Target, a flagellar protein from Bacillaceae: MSEAQKLLTNLLLLTEEIIQQANAIHPSMKENAPKQLERVQSLLDQRECVIKELDALLKLRRNEDGGQQALRWNEDEQQQIKRLQTLERTLQVKMGSLHQSFSKQMHRIHETKSMSKKYIAAYQTIATDGSFIDKRK

Starting nanobody, numbered sequentially along its chain: QVQLVESGGGLVQVGGSLRLSCVVSGSEYNPLFTGWYRQAPGKRREMVADIFLTGFKDYAGSVKGRFTISRDNAKKTSYLQMNNVKPEDTGVYYCRLDSYSSYWGQGTQVTVSS

Predicted complex (target, then binder):
Amino acid sequence: MSEAQKLLTNLLLLTEEIIQQANAIHPSMKENAPKQLERVQSLLDQRECVIKELDALLKLRRNEDGGQQALRWNEDEQQQIKRLQTLERTLQVKMGSLHQSFSKQMHRIHETKSMSKKYIAAYQTIATDGSFIDKRK
Amino acid sequence: QVQLVESGGGLVQVGGSLRLSCVVSGSEYNPLFTGWYRQAPGKRREMVADIFLTGFKDYAGSVKGRFTISRDNAKKTSYLQMNNVKPEDTGVYYCRLDSYSSYWGQGTQVTVSS
């Protein structure tokens, strides 16, 4: 298994797990345990590390050709990239929905000060963390 | 099917500025990186700037400090801001987008005149 294939596999597994955990998150903030949100944040952090490794690999491969020609992907890697694109759309929809719900509730909570500081911080992380595509606009 | 359309090329005076745009069309597309390349008459195409998954930007030494790559993912658009242009910046500028395949635009001419 190539280094690229290993990174893509890890990214696929993490993205699938994030989607599964996000689907278990209730849209009402008080229906969720803090450990659920911490789990999602931990997975997002792990995914970010894998994305950084993938960026380094892409830069290295681009430099091998002097940037003259397309990056070469074997058939397995191509299928993994296509699968990631599908999962990314699913993840963006789910995280966007949670972001919208939690942003409204967090505004009200800040006004009333009815929730602990730790709980609010966990929701803010989820609410602001979109997809890997949009992080560096 | 992915298509890339460049715009913003043209004539610019030495020391001037120009902004190139590349609009990507096609559904279900998350590039691994996007970039701008250029080809001067009689020369090979060369990398000008790339932007990667994390937003890391890489530049050719000849343009560093003068050119800036950026992107707007909501518009599926990348930009190349060219400042303080020099005669050696003359050429056809192509946008590039990489995923499971590489895609190139048809190019936009930039001509730097004194």

Every structure here is a prediction, and every verdict on binding is computed from the modelled interface rather than measured.

## Mutant 1: E28V

The binder's E28, in CDR1, forms a salt bridge with R89 on a target helix. What does a valine do in its place?

Predicted affinity decreases, so the starting design remains the incumbent, the best design so far. Valine cannot pair with arginine, but the mutant's modelled pose is too uncertain to show whether that is the cause.

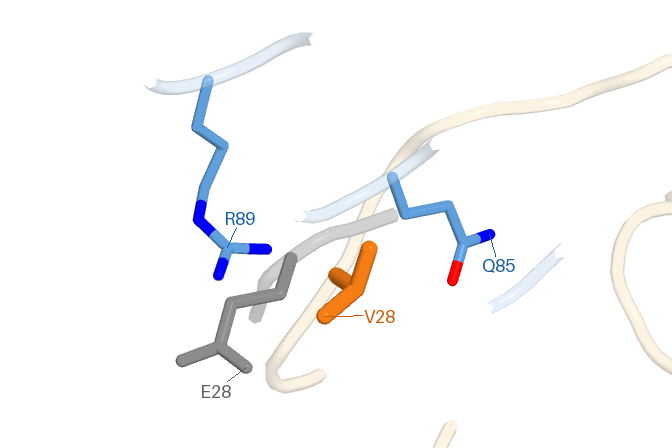
E28V, laid onto the earlier design's pose, near target Q85 and R89, with the old side chain gray, the new one orange and target residues blue. Only one of the repeated predictions is pictured each time, with dashes for its possible hydrogen bonds; the description keeps to bonds found in a majority of the models.

## Mutant 2: F56S

In CDR2, the ring of F56 rests against the target's K59. How does a small, polar serine compare?

The mutant comes out ahead in the prediction and becomes the incumbent. S56 hydrogen-bonds to K59, while the binder's F33 loses contact with target R62. The bond may help, or a bulky ring may simply be a poor neighbor for this charged stretch of helix.

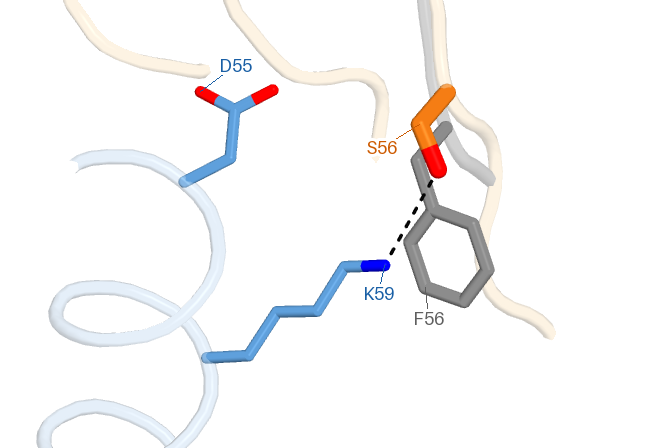
F56S beside target D55 and K59.

## Mutant 3: D58R

D58 in CDR2 makes a salt bridge with the target's R62. What follows from reversing its charge?

Predicted affinity decreases sharply, and the swap is discarded. R58 pairs with target E64 instead, and the binder's F33, Y37 and F52 gain contacts with R62. Meanwhile, binder L32 loses target L58, and F52 loses target D55. A positive charge beside R62 probably disturbs the surrounding fit more than the new salt bridge can repay.

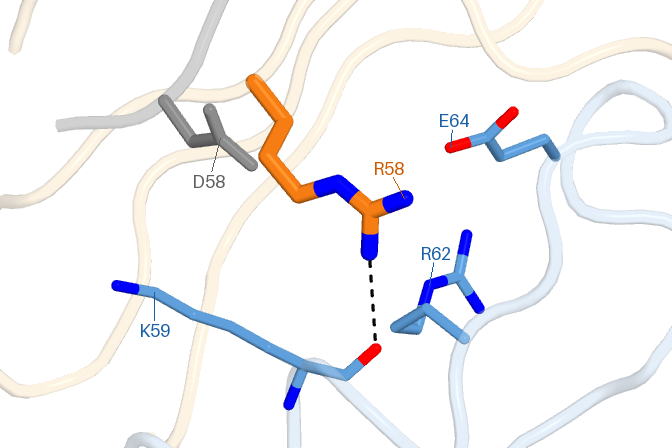
D58R with target K59, R62 and E64.

## Mutant 4: S56A

The incumbent's S56 hydrogen-bonds to target K59. What happens when alanine removes the hydroxyl?

The prediction hardly moves, and serine stays. A56 has no lasting contact with the target, so the hydrogen bond appears dispensable. The earlier gain at this position more likely came from removing phenylalanine's bulk.

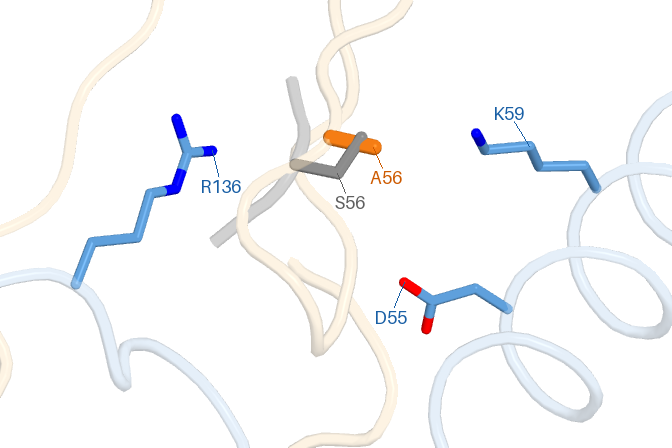
S56A near target D55, K59 and R136.

## Mutant 5: F52G

F52 in CDR2 lies across the target's D55, L58 and K59. How does the design fare with glycine, which has no side chain?

It falls behind the incumbent in the prediction and is dropped. G52 only grazes D55 and K59, and the pose shifts. Binder D50 gains a salt bridge with target K59, but L32 leaves target L58, and N30 leaves target Q85 and I133. The ring seems to supply a broad surface that seats the binder on this helix.

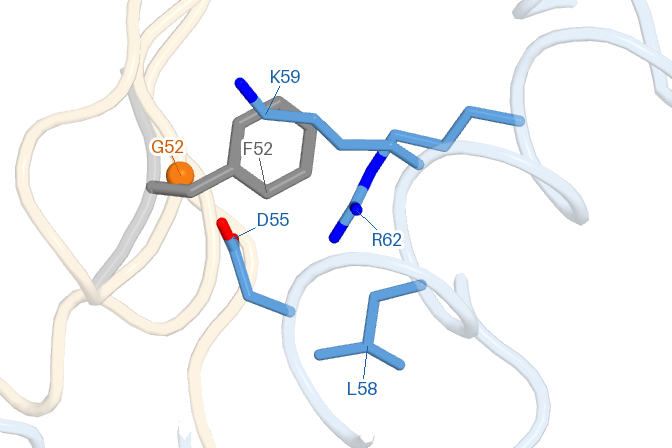
F52G with target D55, L58, K59 and R62.

## Mutant 6: D98E

D98 in CDR3 only brushes L71, in a target loop. Does it matter if the acid is one carbon longer?

Predicted affinity increases, making this mutant the incumbent. E98 rests against L71 and hydrogen-bonds to target W73. Elsewhere, binder S99 gains a hydrogen bond to target Q85 and F33 regains R62, while contacts with target F132 and I133 fade. Since the charge is unchanged, the extra reach is the likely benefit.

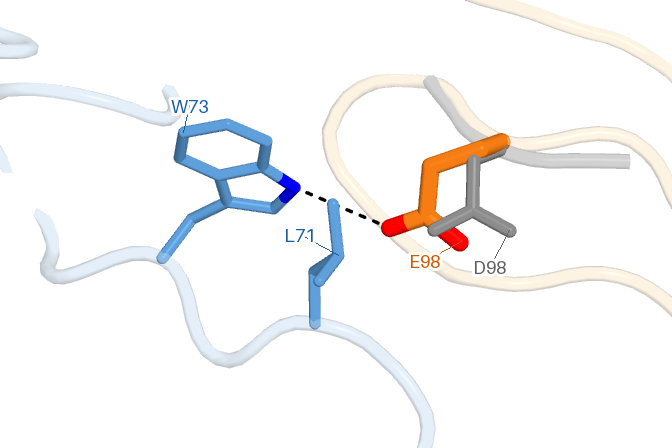
D98E beside target L71 and W73.

## Mutant 7: T54S

T54 in CDR2 touches the target's I51, K52 and D55, and hydrogen-bonds to D55 through both backbone and side chain. What is the effect of trimming its methyl group?

This mutant comes out ahead in the prediction and takes over as incumbent. S54 keeps the hydrogen bonds but gives up the packing, and binder M47 loses a contact with target R62. The contacts offer no clear reason for the gain, though the smaller serine may bond to D55 with less crowding.

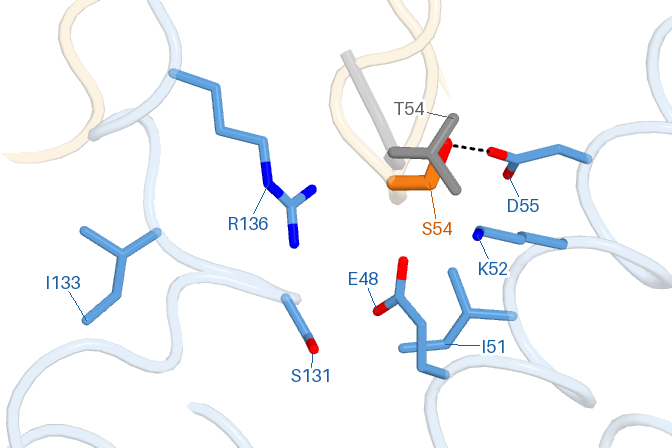
T54S among target E48, I51, K52, D55, S131, I133 and R136.

## Mutant 8: S99I

In CDR3, S99 hydrogen-bonds to target Q85 and, through its backbone, to W73. What if it becomes a hydrophobic isoleucine?

Predicted affinity is about the same, so the incumbent stands. I99 loses these bonds and only skims the target's W73, I81 and Q85. The bonds apparently contribute little, or their loss is offset in some way.

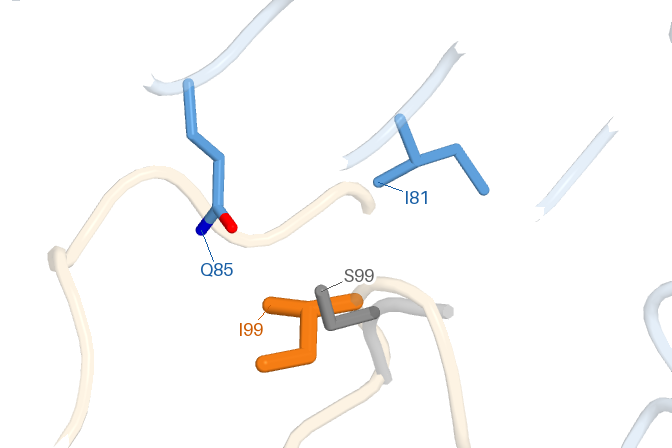
S99I near target I81 and Q85.

## Mutant 9: L32Y

L32 in CDR1 sits against a hydrophobic patch formed by the target's L58, W73 and I81. How does a tyrosine fare there?

The mutant lands far behind in the prediction and is set aside. Y32 keeps L58 and I81 and reaches target L54, but loses W73. The hydrogen bond from binder E98 to W73 also goes, as does the contact of N30 with target E88. A large ring with a polar tip probably fits this patch badly and unsettles its neighbors.

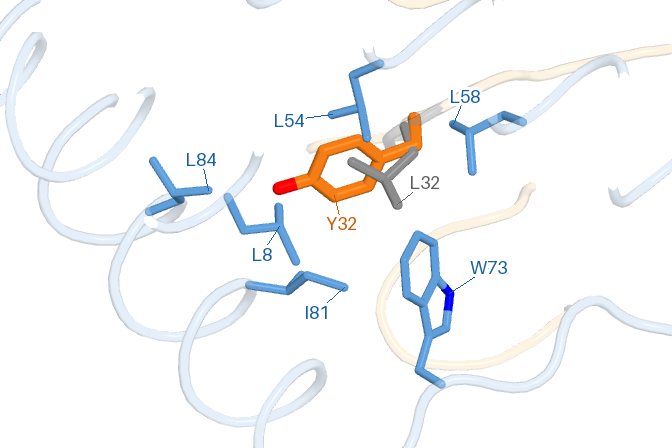
L32Y among target L8, L54, L58, W73, I81 and L84.

## Mutant 10: D50Y

Like the binder's D58, D50 in CDR2 forms a salt bridge with target R62. What changes with an aromatic side chain here?

Predicted affinity decreases, and aspartate is retained. Y50 lies against R62, as aromatic rings often do with arginine, but it offers no negative charge. Together with D58R, this suggests that R62 is best met by acids.

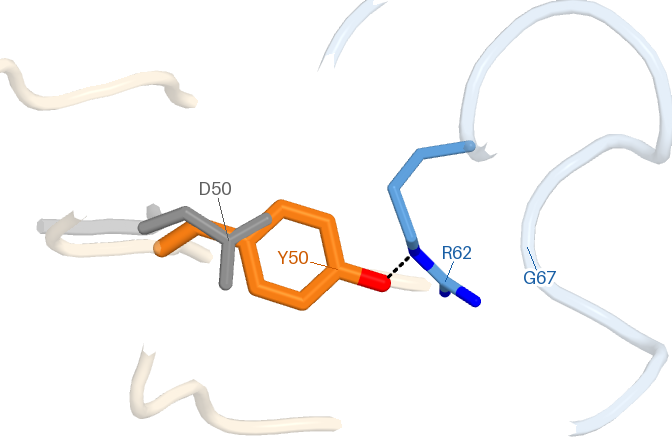
D50Y with target R62 and G67.

## Mutant 11: K57E

K57 in CDR2 makes only glancing contact with K137, the target's last residue. What does switching it to a negative charge do?

The two designs are roughly level in the prediction, and the incumbent keeps its place. E57 likewise just brushes K137, with no salt bridge. Opposite charges probably gain little when they meet so loosely at a chain end.

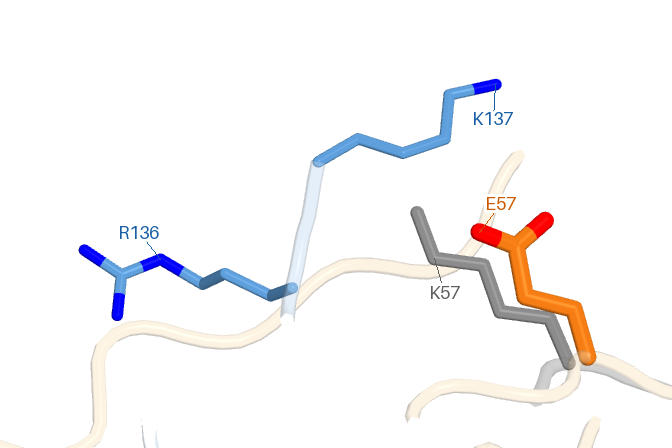
K57E near target R136 and K137.

## Mutant 12: N30S

In the incumbent, N30 of CDR1 touches the target's E88. How does the shorter serine do?

There is no real change in predicted affinity, and the swap is not kept. S30 touches target Q85 instead, about a helical turn away. Either small polar residue seems adequate against this polar surface.

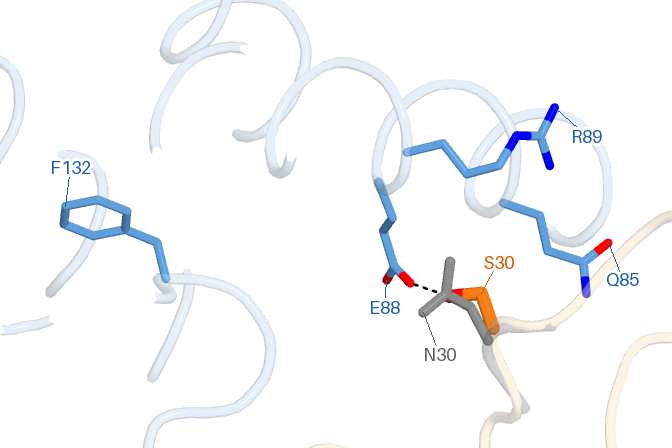
N30S with target Q85, E88, R89 and F132.

## Mutant 13: E28I

The binder's E28 now rests against target Q85 as well as pairing with R89. What comes of putting isoleucine there?

The mutant about ties with the incumbent in the prediction, so E28 stays. I28 makes only faint contact with Q85, while the binder's neighboring Y29 moves against R89 and may compensate. The salt bridge looks optional in this design, which cautions against blaming its loss for the E28V result in the starting design.

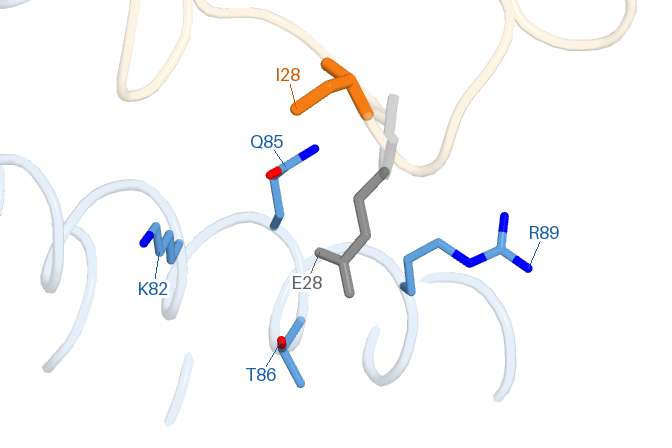
E28I near target K82, Q85, T86 and R89.

## Mutant 14: Y100Q

Y100 in CDR3 lies along the target's Q78, I81 and K82. How does glutamine compare with the ring?

Predicted affinity holds steady, and the incumbent is unchanged. Q100 touches the same target residues. This partly polar stretch of helix seems to need only a side chain long enough to lie against it, aromatic or not.

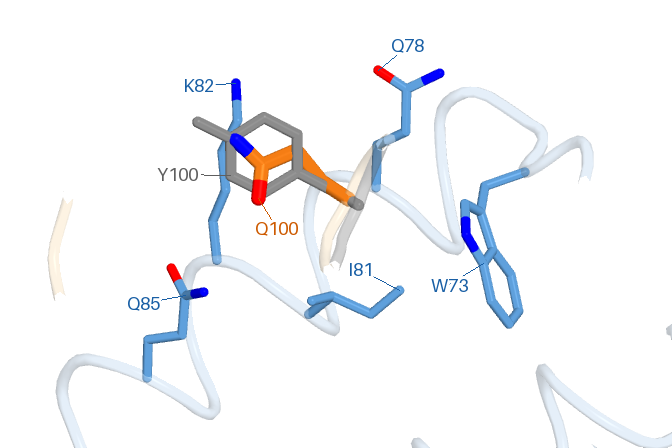
Y100Q with target W73, Q78, I81, K82 and Q85.

## Mutant 15: E28W

The binder's E28 still touches target Q85 and forms its salt bridge with R89. What about tryptophan, the largest side chain?

It comes out neither ahead nor behind in the prediction and is not adopted. W28 finds no stable contact with the target. Here no Y29 contact appears in compensation, which strengthens the inference that the incumbent depends little on position 28.

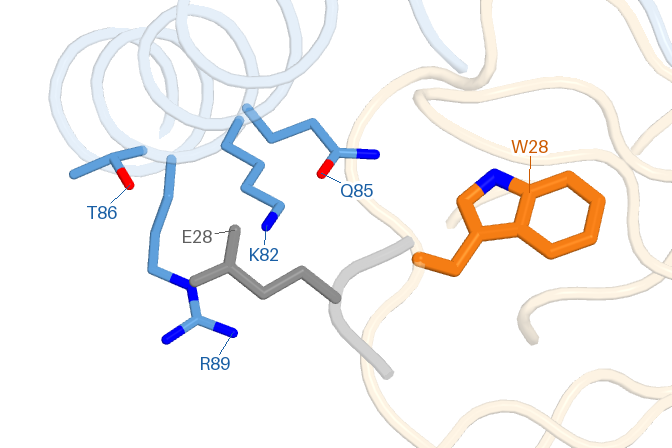
E28W near target K82, Q85, T86 and R89.

## Mutant 16: L32I

The binder's L32 contacts target L58, W73 and I81. What happens with isoleucine, which is the same size but branches closer to the backbone?

Predicted affinity decreases, so leucine remains. I32 keeps L58 and I81 but misses W73, and a new backbone hydrogen bond from binder N30 to target Q85 does not make up the difference. Shape appears to matter here as well as hydrophobicity.

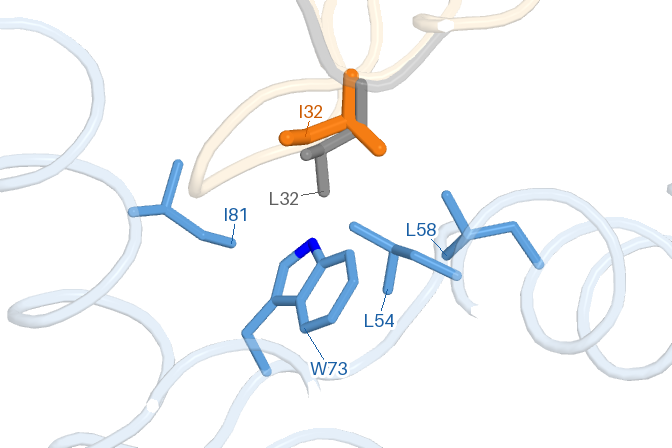
L32I with target L54, L58, W73 and I81.

## Mutant 17: F52I

The ring of binder F52 covers target D55, L58 and K59. How does a branched aliphatic side chain perform instead?

The mutant trails in the prediction and goes no further. I52 touches the same residues, but binder F33 loses target L58 and S56 loses its bond to K59, while some new contacts form elsewhere. Taken with F52G, this suggests that the flat ring seats CDR2 and its neighbors better than smaller residues do.

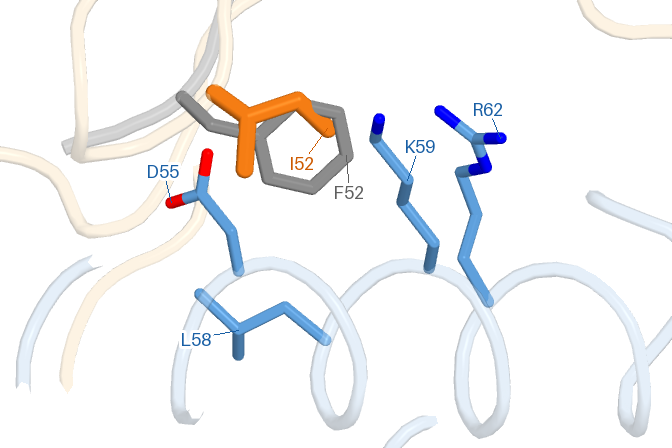
F52I with target D55, L58, K59 and R62.

## Mutant 18: L32S

The binder's L32 bridges the target's L58, W73 and I81. What is the result of making it small and polar?

Serine comes out behind in the prediction, and the incumbent stays. S32 makes only slight contact with target D55 and L58, and binder S99 loses its bond to target Q85. The hydrophobic patch is probably left poorly covered. Every replacement tried at position 32 loses contact with W73, pointing to that contact as part of leucine's advantage.

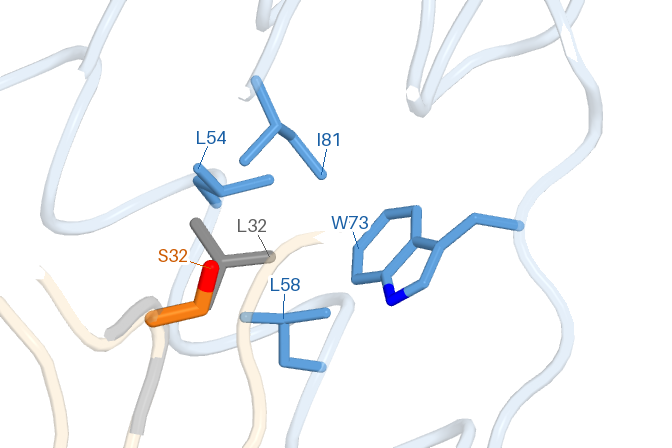
L32S with target L54, L58, W73 and I81.

## What this target wants

The best design overall carries F56S, D98E and T54S. It comes out far ahead of the start in the prediction, with a confidently modelled interface.

Final sequence: QVQLVESGGGLVQVGGSLRLSCVVSGSEYNPLFTGWYRQAPGKRREMVADIFLSGSKDYAGSVKGRFTISRDNAKKTSYLQMNNVKPEDTGVYYCRLESYSSYWGQGTQVTVSS

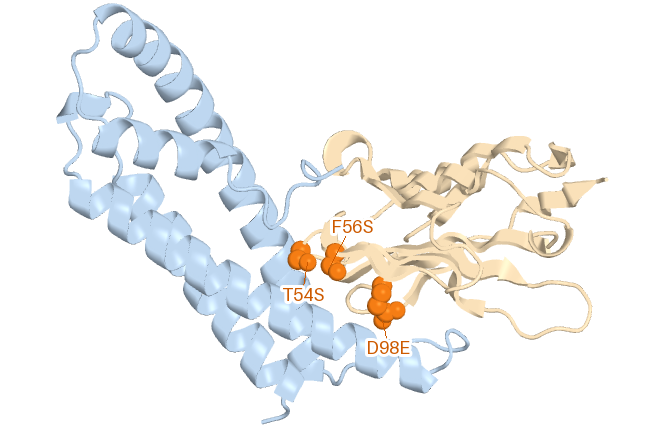
The whole final complex, with the target pale blue, the binder pale orange and the side chains that differ from the start as orange spheres.

The predictions favor a closely fitted hydrophobic center: leucine at binder position 32 against target L58, W73 and I81, and phenylalanine at 52 across target D55, L58 and K59. Beside it, they favor acids at binder positions 50 and 58, both paired with target R62.

Around that center, the modelled gains come from adjusting size. They favor glutamate at binder position 98 to reach target L71 and W73, serine at 54 to hydrogen-bond with target D55, and a small residue, serine or alanine, at 56 beside target K59.

Binder positions 30, 57, 99 and 100 tolerate the swaps tried without a predicted gain. So does 28 in the improved design, although valine there lowers the predicted affinity of the starting one.

The predictions argue against changing the size or branching of residue 32, removing the ring at 52, putting a bulky ring at 56, or giving up either acid facing target R62, above all for a positive charge at binder position 58.